# Designing a minibinder for a DUF309 domain-containing protein

How does a small helical protein fit a surface where aromatic rings lie among charged and polar groups? Covering the rings shelters them from water, but covering a polar group can cost it its hydrogen bonds. This problem is posed by a mostly helical site on the target, a DUF309 domain-containing protein from Chloroflexota. All structures and effects on binding described here come from computational prediction, not laboratory measurement.

Target sequence: MAEQLQFDLIAAHKFFSADNFDKTWEYIEKEDRSHDDNLNMLHASIASLWHWSQREDATPKNLSVGYWQVSRVFSLIGQPEIARMYGLLALKHAETLEPFYKGYAYESLARAEALANNRVVTKHYLEKAHEMVSRTANEEDRRLLSKDLETIR

Starting binder: MTYAERLYQALLEQVEKQPSAAAAFAYISKHLKRLKFQAVFHHLSEEELARVLRRIRDRIRRAARQ

A model of the two together, with the target as the first chain:
């Protein structure tokens, strides 16, 4: 037991939380994802979130955005019930955040519910997300969120 | 190298692949959400990200005048 660890665990969590978040984005933006691409995308998104959960410097914004990404991944692979669960976690951690991030938590929920064909609930979350658009001071941020909301049927 | 500088170099590599200045600006706009969310995970502030984006947009404009 004299030498148990040969690496800096704090640095490892910092690296892999951010690195896997970035890798997940590469998959999200990939066209024509294969079955293996979908699996790797899912694995990267969960690894990123788990490594963040091990960090003492994780903020509510980190957690909200991390849960948002996992929710988006589950929507992309056709699992709206699980996407809803992570969207609710994104919203929970967005309660004290700027409207832009709270709006994206609502966007993830609207997207999940639309995929599940829950039209009334989809409309509810879209209305909430649009309220956040109106409260977002930065014009570029308003355009980003609005554009994403327009893709939800 | 700082995350901000790594980000600038990664963006530069991608925008240099674009066939026109208009396409290079469109690349930045297309990926802006990703860049903002990645900045959160790398603890790059909104101000620091804005400076990186200003720097790359200025580079695109200068290249377009050549």
């Amino acid at each position: 037991m004299a030498e148990q660890l040969q690496f800096d665990l704090i640095a490892a969590h910092k690296f892999f939380s951010a690195d896997n978040f970035d890798k997940t984005w590469e998959y999200i933006e990939k066209e024509d994802r294969s079955h293996d691409d979908n699996l790797n995308m899912l694995h990267a998104s969960i690894a990123s979130l788990w490594h963040w959960s091990q960090r003492e410097d994780a903020t509510p914004k980190n957690l909200s955005v991390g849960y948002w990404q996992v929710s988006r991944v589950f929507s992309l692979i056709g699992q709206p019930e699980i996407a809803r669960m992570y969207g609710l976690l994104a919203l929970k951690h967005a309660e004290t955040l700027e409207p832009f991030y709270k709006g994206y938590a609502y966007e993830s929920l609207a997207r999940a519910e639309a995929l599940a064909n829950n039209r009334v609930v989809t409309k509810h979350y879209l209305e909430k997300a649009h309220e956040m658009v109106s409260r977002t001071a930065n014009e570029e941020d308003r355009r980003l969120l609005s554009k994403d909301l327009e893709t939800i049927r | 190298m700082t995350y901000a500088e790594r980000l600038y170099q990664a963006l530069l590599e991608q925008v240099e692949k674009q066939p026109s200045a208009a396409a290079a600006f469109a690349y930045i706009s297309k990926h802006l959400k990703r860049l903002k969310f990645q900045a959160v995970f790398h603890h790059l502030s909104e101000e620091e990200l804005a400076r990186v984006l200003r720097r790359i947009r200025d580079r695109i404009r200068r290249a377009a005048r050549q």

The 66-residue binder meets the target mainly through its second helix. Every change is in the binder, and each variant is made from, and compared with, the best design so far.

## Q38M

Q: What happens when Q38M puts methionine in helix 2?

A: Computed binding stays about level, so the starting design is retained. Methionine rests against the target's Phe21 and Asp22, as glutamine does, but gives up the hydrogen bond to Asp22. That bond appears dispensable when the packing remains.

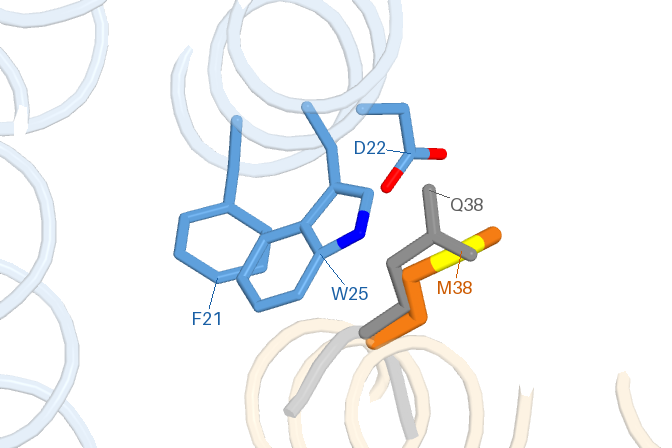
Q38M, with the old side chain in gray, the new one in orange, and target Phe21, Asp22 and Trp25 in blue. These views use one predicted model apiece and draw its polar contacts as dashes; only those that persist from model to model count as bonds in the text.

## K33L

Q: How does K33L, from lysine to leucine in helix 2, fare?

A: It is expected to enhance affinity and is carried forward. Lysine forms a salt bridge with target Asp148, but lies against the target's Trp25, Trp68 and Tyr104, close to its positively charged Arg72. Leucine keeps the aromatic contacts while shedding both the bridge and the repulsion. A nonpolar side chain probably suits these rings better.

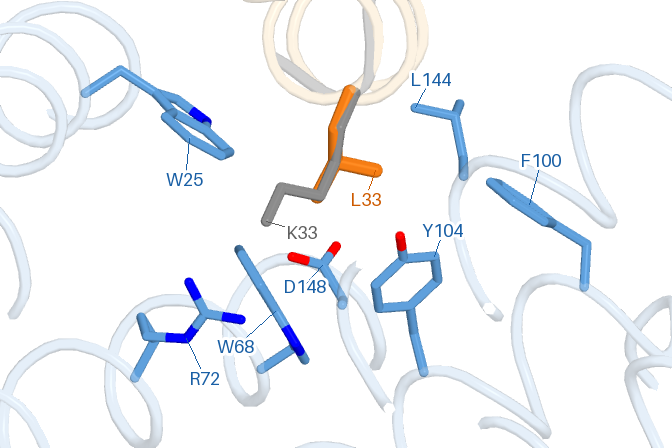
K33L among target Trp25, Trp68, Arg72, Tyr104 and Asp148.

## V40Q and H42D

Q: What follows from pairing V40Q and H42D near the end of helix 2?

A: The modelled interface deteriorates, and neither change is kept. Gln40 preserves the backbone hydrogen bond to target Asn62 and adds a bond to target Tyr101. However, His42 touches the target's Ala18 and hydrogen-bonds to its Asp22, whereas Asp42 only grazes Ala18. An acid may be a poor neighbour for Asp22, although the two changes cannot be separated.

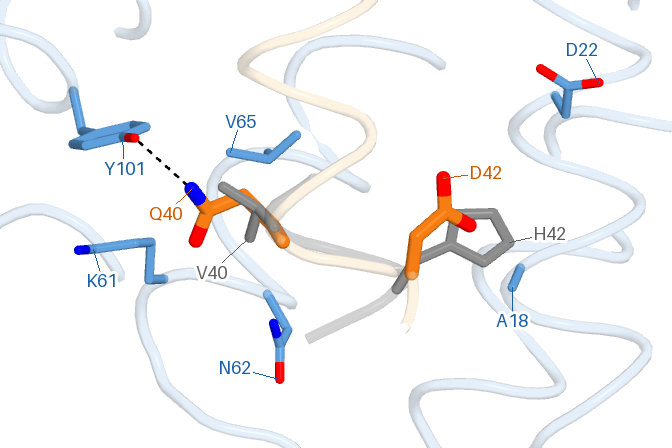
V40Q and H42D with target Ala18, Asp22, Asn62 and Tyr101.

## R34F

Q: R34F exchanges a charge in helix 2 for a ring. With what result?

A: Computed binding goes down, so arginine stays. Arg34 lies along target Trp25 and forms a salt bridge with target Glu29. Phenylalanine contacts the target's Trp25 and Asp22, with no bridge. Elsewhere, binder Leu33 leaves target Trp68, and binder His42 loses its hydrogen bond to Asp22, suggesting that the ring disturbs how the helix sits.

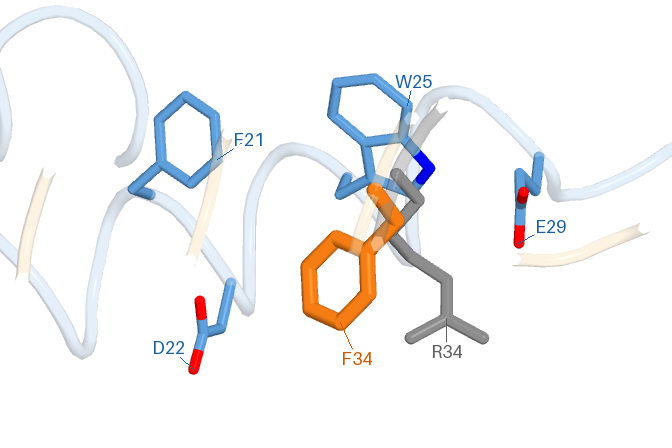
R34F beside target Phe21, Asp22, Trp25 and Glu29.

## S29E and F41Q

Q: What do S29E and F41Q, far apart along helix 2, do together?

A: The modelled interface improves greatly, and both join K33L in the best design so far. Binder Ser29 has no stable partner, while glutamate there forms a salt bridge with target Arg143. Gln41 retains phenylalanine's contacts with the target's Phe21, Trp52, Asn62 and Val65, and adds hydrogen bonds to Asn62, including its backbone. An amide plausibly suits this partly polar pocket. Binder Lys36 also gains a salt bridge to target Glu140. Neither change can take the credit alone.

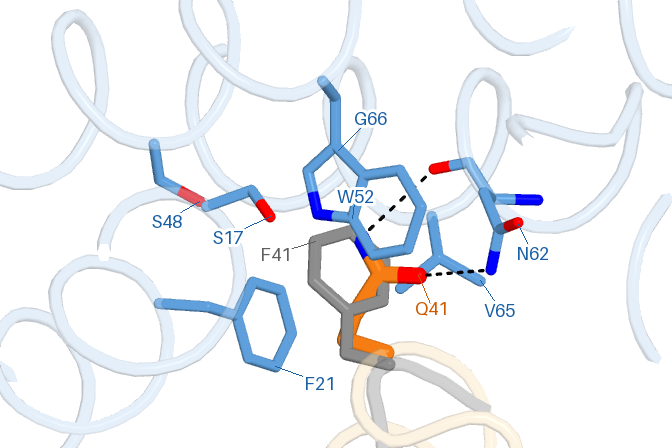
F41Q among target Phe21, Trp52, Asn62 and Val65.

## F37W and Q41W

Q: How does helix 2 fare with the tryptophans of F37W and Q41W?

A: This pair is expected to reduce affinity sharply and is dropped. Phe37 sits among the target's Phe21, Val65, Trp68, Tyr101 and Tyr104, and Trp37 also reaches its Trp25 and Phe100. Trp41 extends to target Ser17, Ala18 and Gly66, trading the hydrogen bonds to Asn62 for one to the Ser17 backbone. Crowding by either ring may outweigh the wider contact.

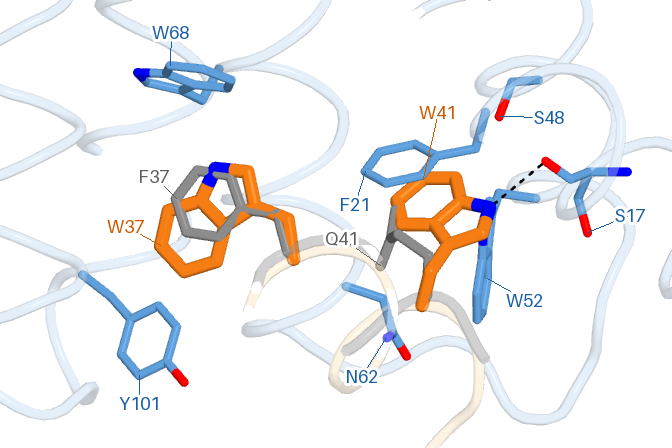
F37W and Q41W with target Ser17, Phe21, Trp52, Asn62, Trp68 and Tyr101.

## H43N and R65A

Q: What comes of H43N, in the loop after helix 2, with R65A in helix 3?

A: Predicted affinity is about the same, and neither is adopted. His43 touches the target's Trp52 and Asp57 and hydrogen-bonds to its Asn62, while asparagine merely brushes target Arg55 and Asn62. Binder position 65 makes no lasting contact either way. The histidine's contacts seem to contribute little.

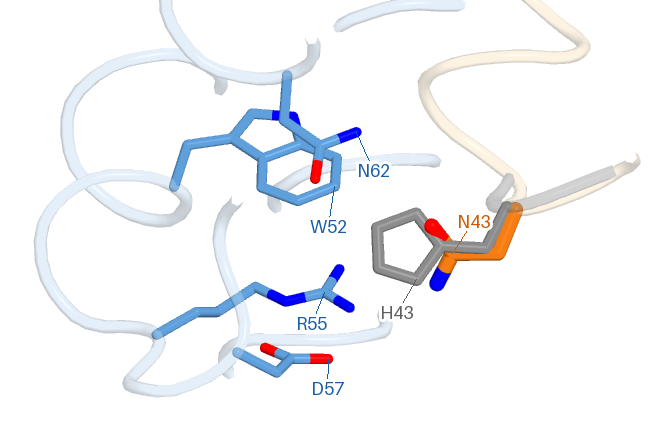
H43N near target Trp52, Arg55, Asp57 and Asn62.

## V40E and Q41Y

Q: What is the effect of V40E and Q41Y, adjacent in helix 2?

A: Computed binding goes down steeply, so both are set aside. Glu40 still contacts target Lys61 and bonds to Asn62, but lacks valine's packing against target Tyr101. Tyr41 hydrogen-bonds to the target's Trp52 and the backbone of its Asn62 and Gly66, yet loses glutamine's bond to the Asn62 side chain. As with tryptophan, bulk at 41 is a plausible cause, though partly burying Glu40 could also be costly.

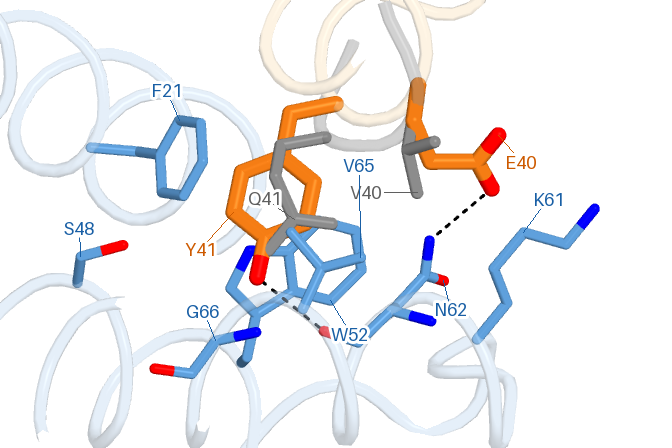
V40E and Q41Y with target Trp52, Lys61, Asn62 and Gly66.

## F37N and H43F

Q: F37N removes a ring from helix 2, and H43F puts phenylalanine in the loop. What results?

A: The modelled interface fares about as well as before, and the best design so far stands. Asn37 touches the target's Phe21, Trp25 and Val65 but no longer its Trp68, Tyr101 or Tyr104. Phe43 lies against target Trp52 and Asn62, without histidine's hydrogen bond. The contacts do not explain why these losses are tolerated, and one change may offset the other.

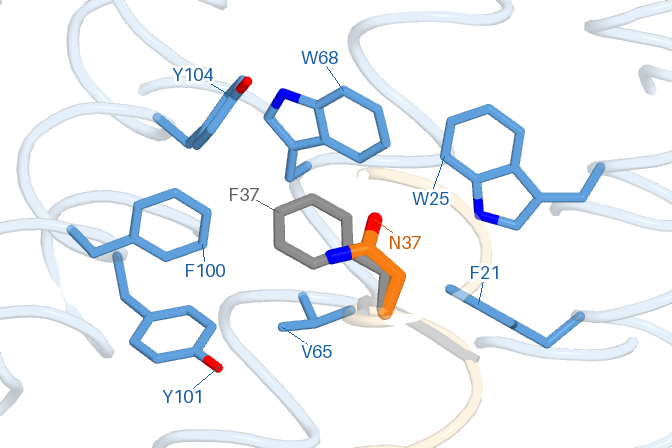
F37N among target Phe21, Trp25, Val65, Trp68, Tyr101 and Tyr104.

## R34M

Q: How does R34M in helix 2 affect the prediction?

A: It is expected to leave affinity roughly unchanged, and Arg34 remains. Methionine keeps the contact with target Trp25 without the salt bridge to target Glu29. The earlier setback with phenylalanine therefore probably owes more to shape than to lost charge.

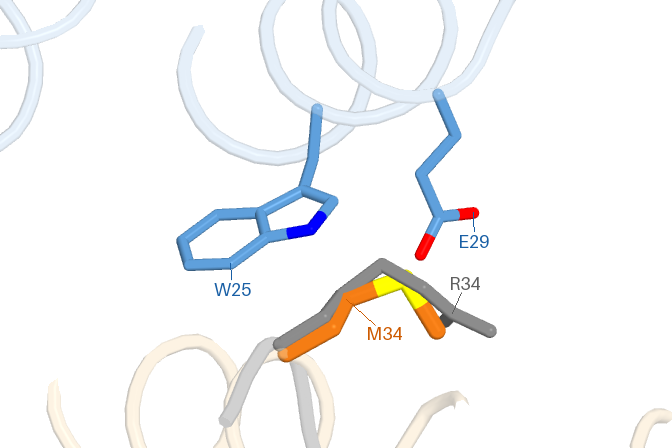
R34M beside target Trp25 and Glu29.

## F37Y and R57E

Q: What about F37Y in helix 2 with R57E, a charge reversal in helix 3?

A: Computed binding holds steady, and the pair is not taken up. Tyrosine has the same packing partners as phenylalanine. Glu57 loses arginine's salt bridge to target Glu140 and finds no steady replacement, which suggests that this bridge is secondary.

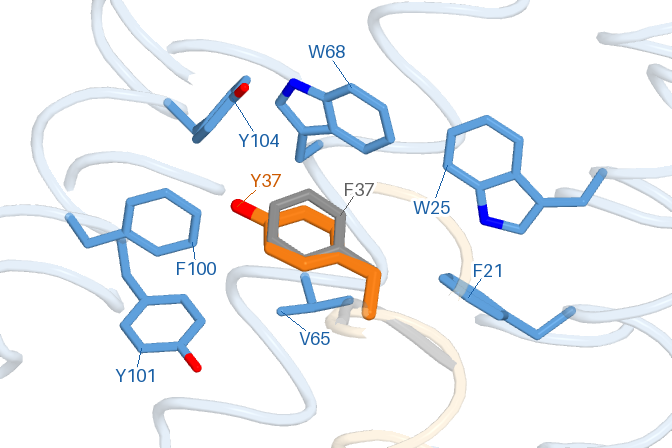
F37Y among target Phe21, Val65, Trp68, Tyr101 and Tyr104.

## H43T

Q: What does the loop change H43T do on its own?

A: Predicted affinity hardly moves, so His43 stays. Threonine gives up the contacts with the target's Trp52, Asp57 and Asn62 and only skims its Arg55. This single change supports the view that position 43 matters little.

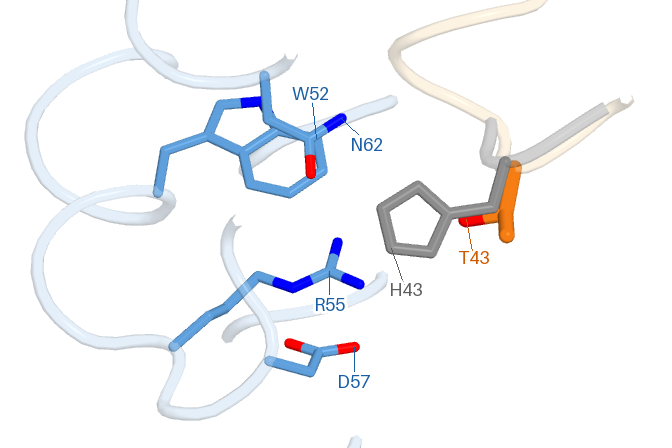
H43T near target Trp52, Arg55, Asp57 and Asn62.

## E29D and R57A

Q: E29D in helix 2 and R57A in helix 3 both shorten side chains. What follows?

A: There is no clear shift in computed binding, and neither is kept. Binder Asp29 still forms the salt bridge to target Arg143, so either acid appears to serve. Ala57 cannot pair with target Glu140, again implying that the arginine is optional.

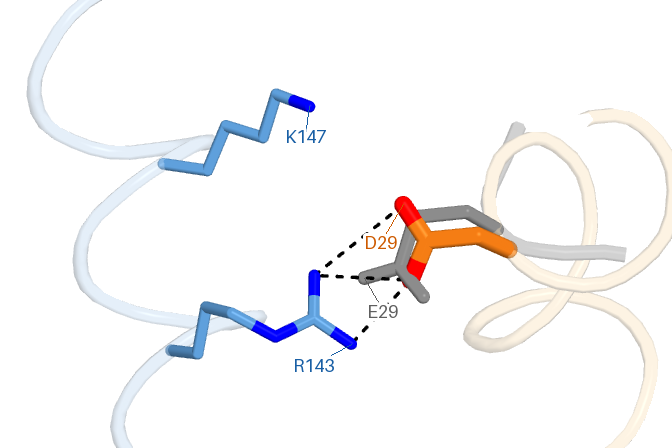
E29D beside target Arg143 and Lys147.

## Q41M

Q: How does Q41M, from amide to thioether in helix 2, compare?

A: The modelled interface neither improves nor deteriorates appreciably, and Gln41 is retained. Methionine fits against the target's Phe21, Trp52, Asn62 and Val65 without glutamine's hydrogen bonds. Those bonds thus seem unnecessary, and a slim, flexible shape may be what this pocket favors.

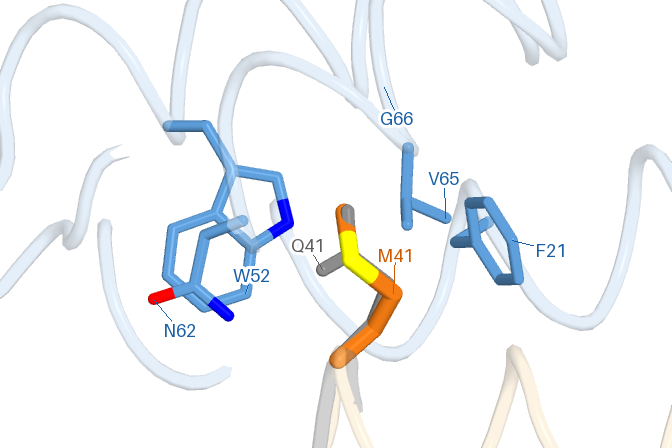
Q41M among target Phe21, Trp52, Asn62, Val65 and Gly66.

## L32K and Q38R

Q: What happens when L32K and Q38R add positive charge to helix 2?

A: They are expected to reduce affinity and are left behind. Leu32 lies against the target's Glu140 and Leu144. Lys32 keeps the Leu144 contact and forms a salt bridge with Glu140, while Arg38 replaces glutamine's hydrogen bond to target Asp22 with a salt bridge. Binder Lys36, however, loses its own bridge to Glu140. The lysines may compete, although neither change is isolated.

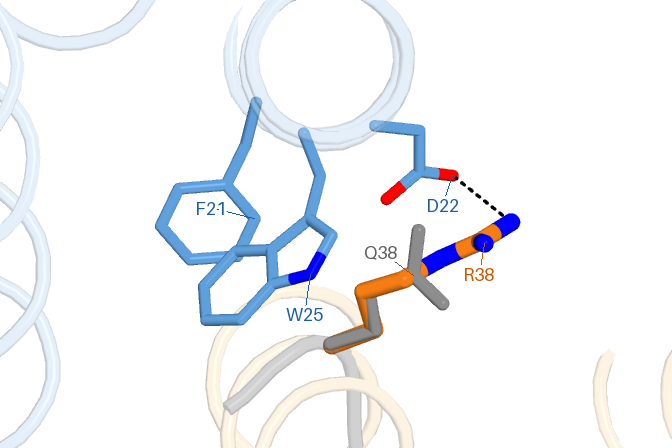
Q38R beside target Phe21, Asp22 and Trp25.

## L32S and Q38F

Q: How do L32S and Q38F fare at those same positions?

A: Computed binding goes down, and the best design so far is unchanged. Ser32 touches target Leu144 but not Glu140. Phe38 contacts target Asp22 without a hydrogen bond and no longer meets target Phe21. Binder Lys36 again loses its bridge to Glu140, so Leu32 may help to position it, but the change at 38 could also be responsible.

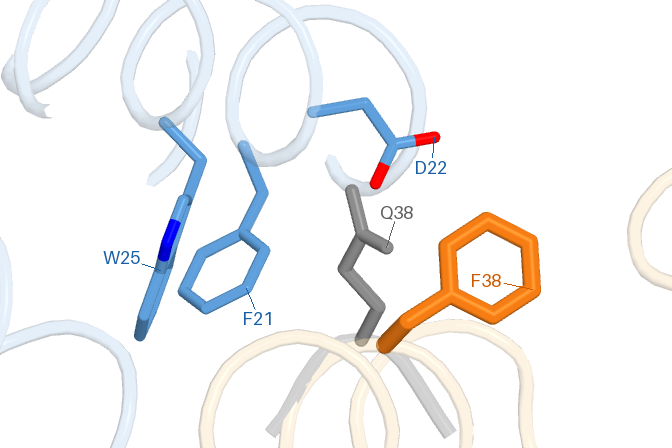
Q38F beside target Phe21, Asp22 and Trp25.

## What this target wants from a binder

The best design overall carries S29E, K33L and F41Q. Its computed binding is far better than the starting design's, and its interface is predicted with confidence.

Final sequence: MTYAERLYQALLEQVEKQPSAAAAFAYIEKHLLRLKFQAVQHHLSEEELARVLRRIRDRIRRAARQ

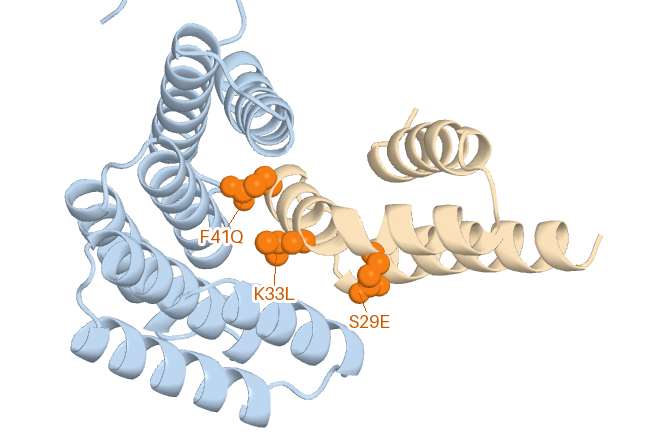
The whole final complex, with the target in pale blue, the binder in pale orange, and the side chains changed by S29E, K33L and F41Q as orange spheres.

The predictions favor an interface carried by helix 2. The clearest preference is for leucine over lysine at binder position 33, against the target's Trp25, Trp68 and Tyr104. The largest gain combines an acid at 29, facing target Arg143, with glutamine at 41, where methionine does about as well. Position 34 suits a long, flexible side chain along target Trp25.

Paired changes give more tentative support for keeping binder Leu32, Val40 and His42, and the bridge from binder Lys36 to target Glu140. Position 38 accepts glutamine or methionine. Position 37 sits among the target's rings yet appears tolerant, as do positions 43 and 57.

The predictions argue against phenylalanine at 34 and, with less certainty about the cause, large rings at 41 or acids at 40 and 42. Added contacts alone do not ensure better computed binding at this site.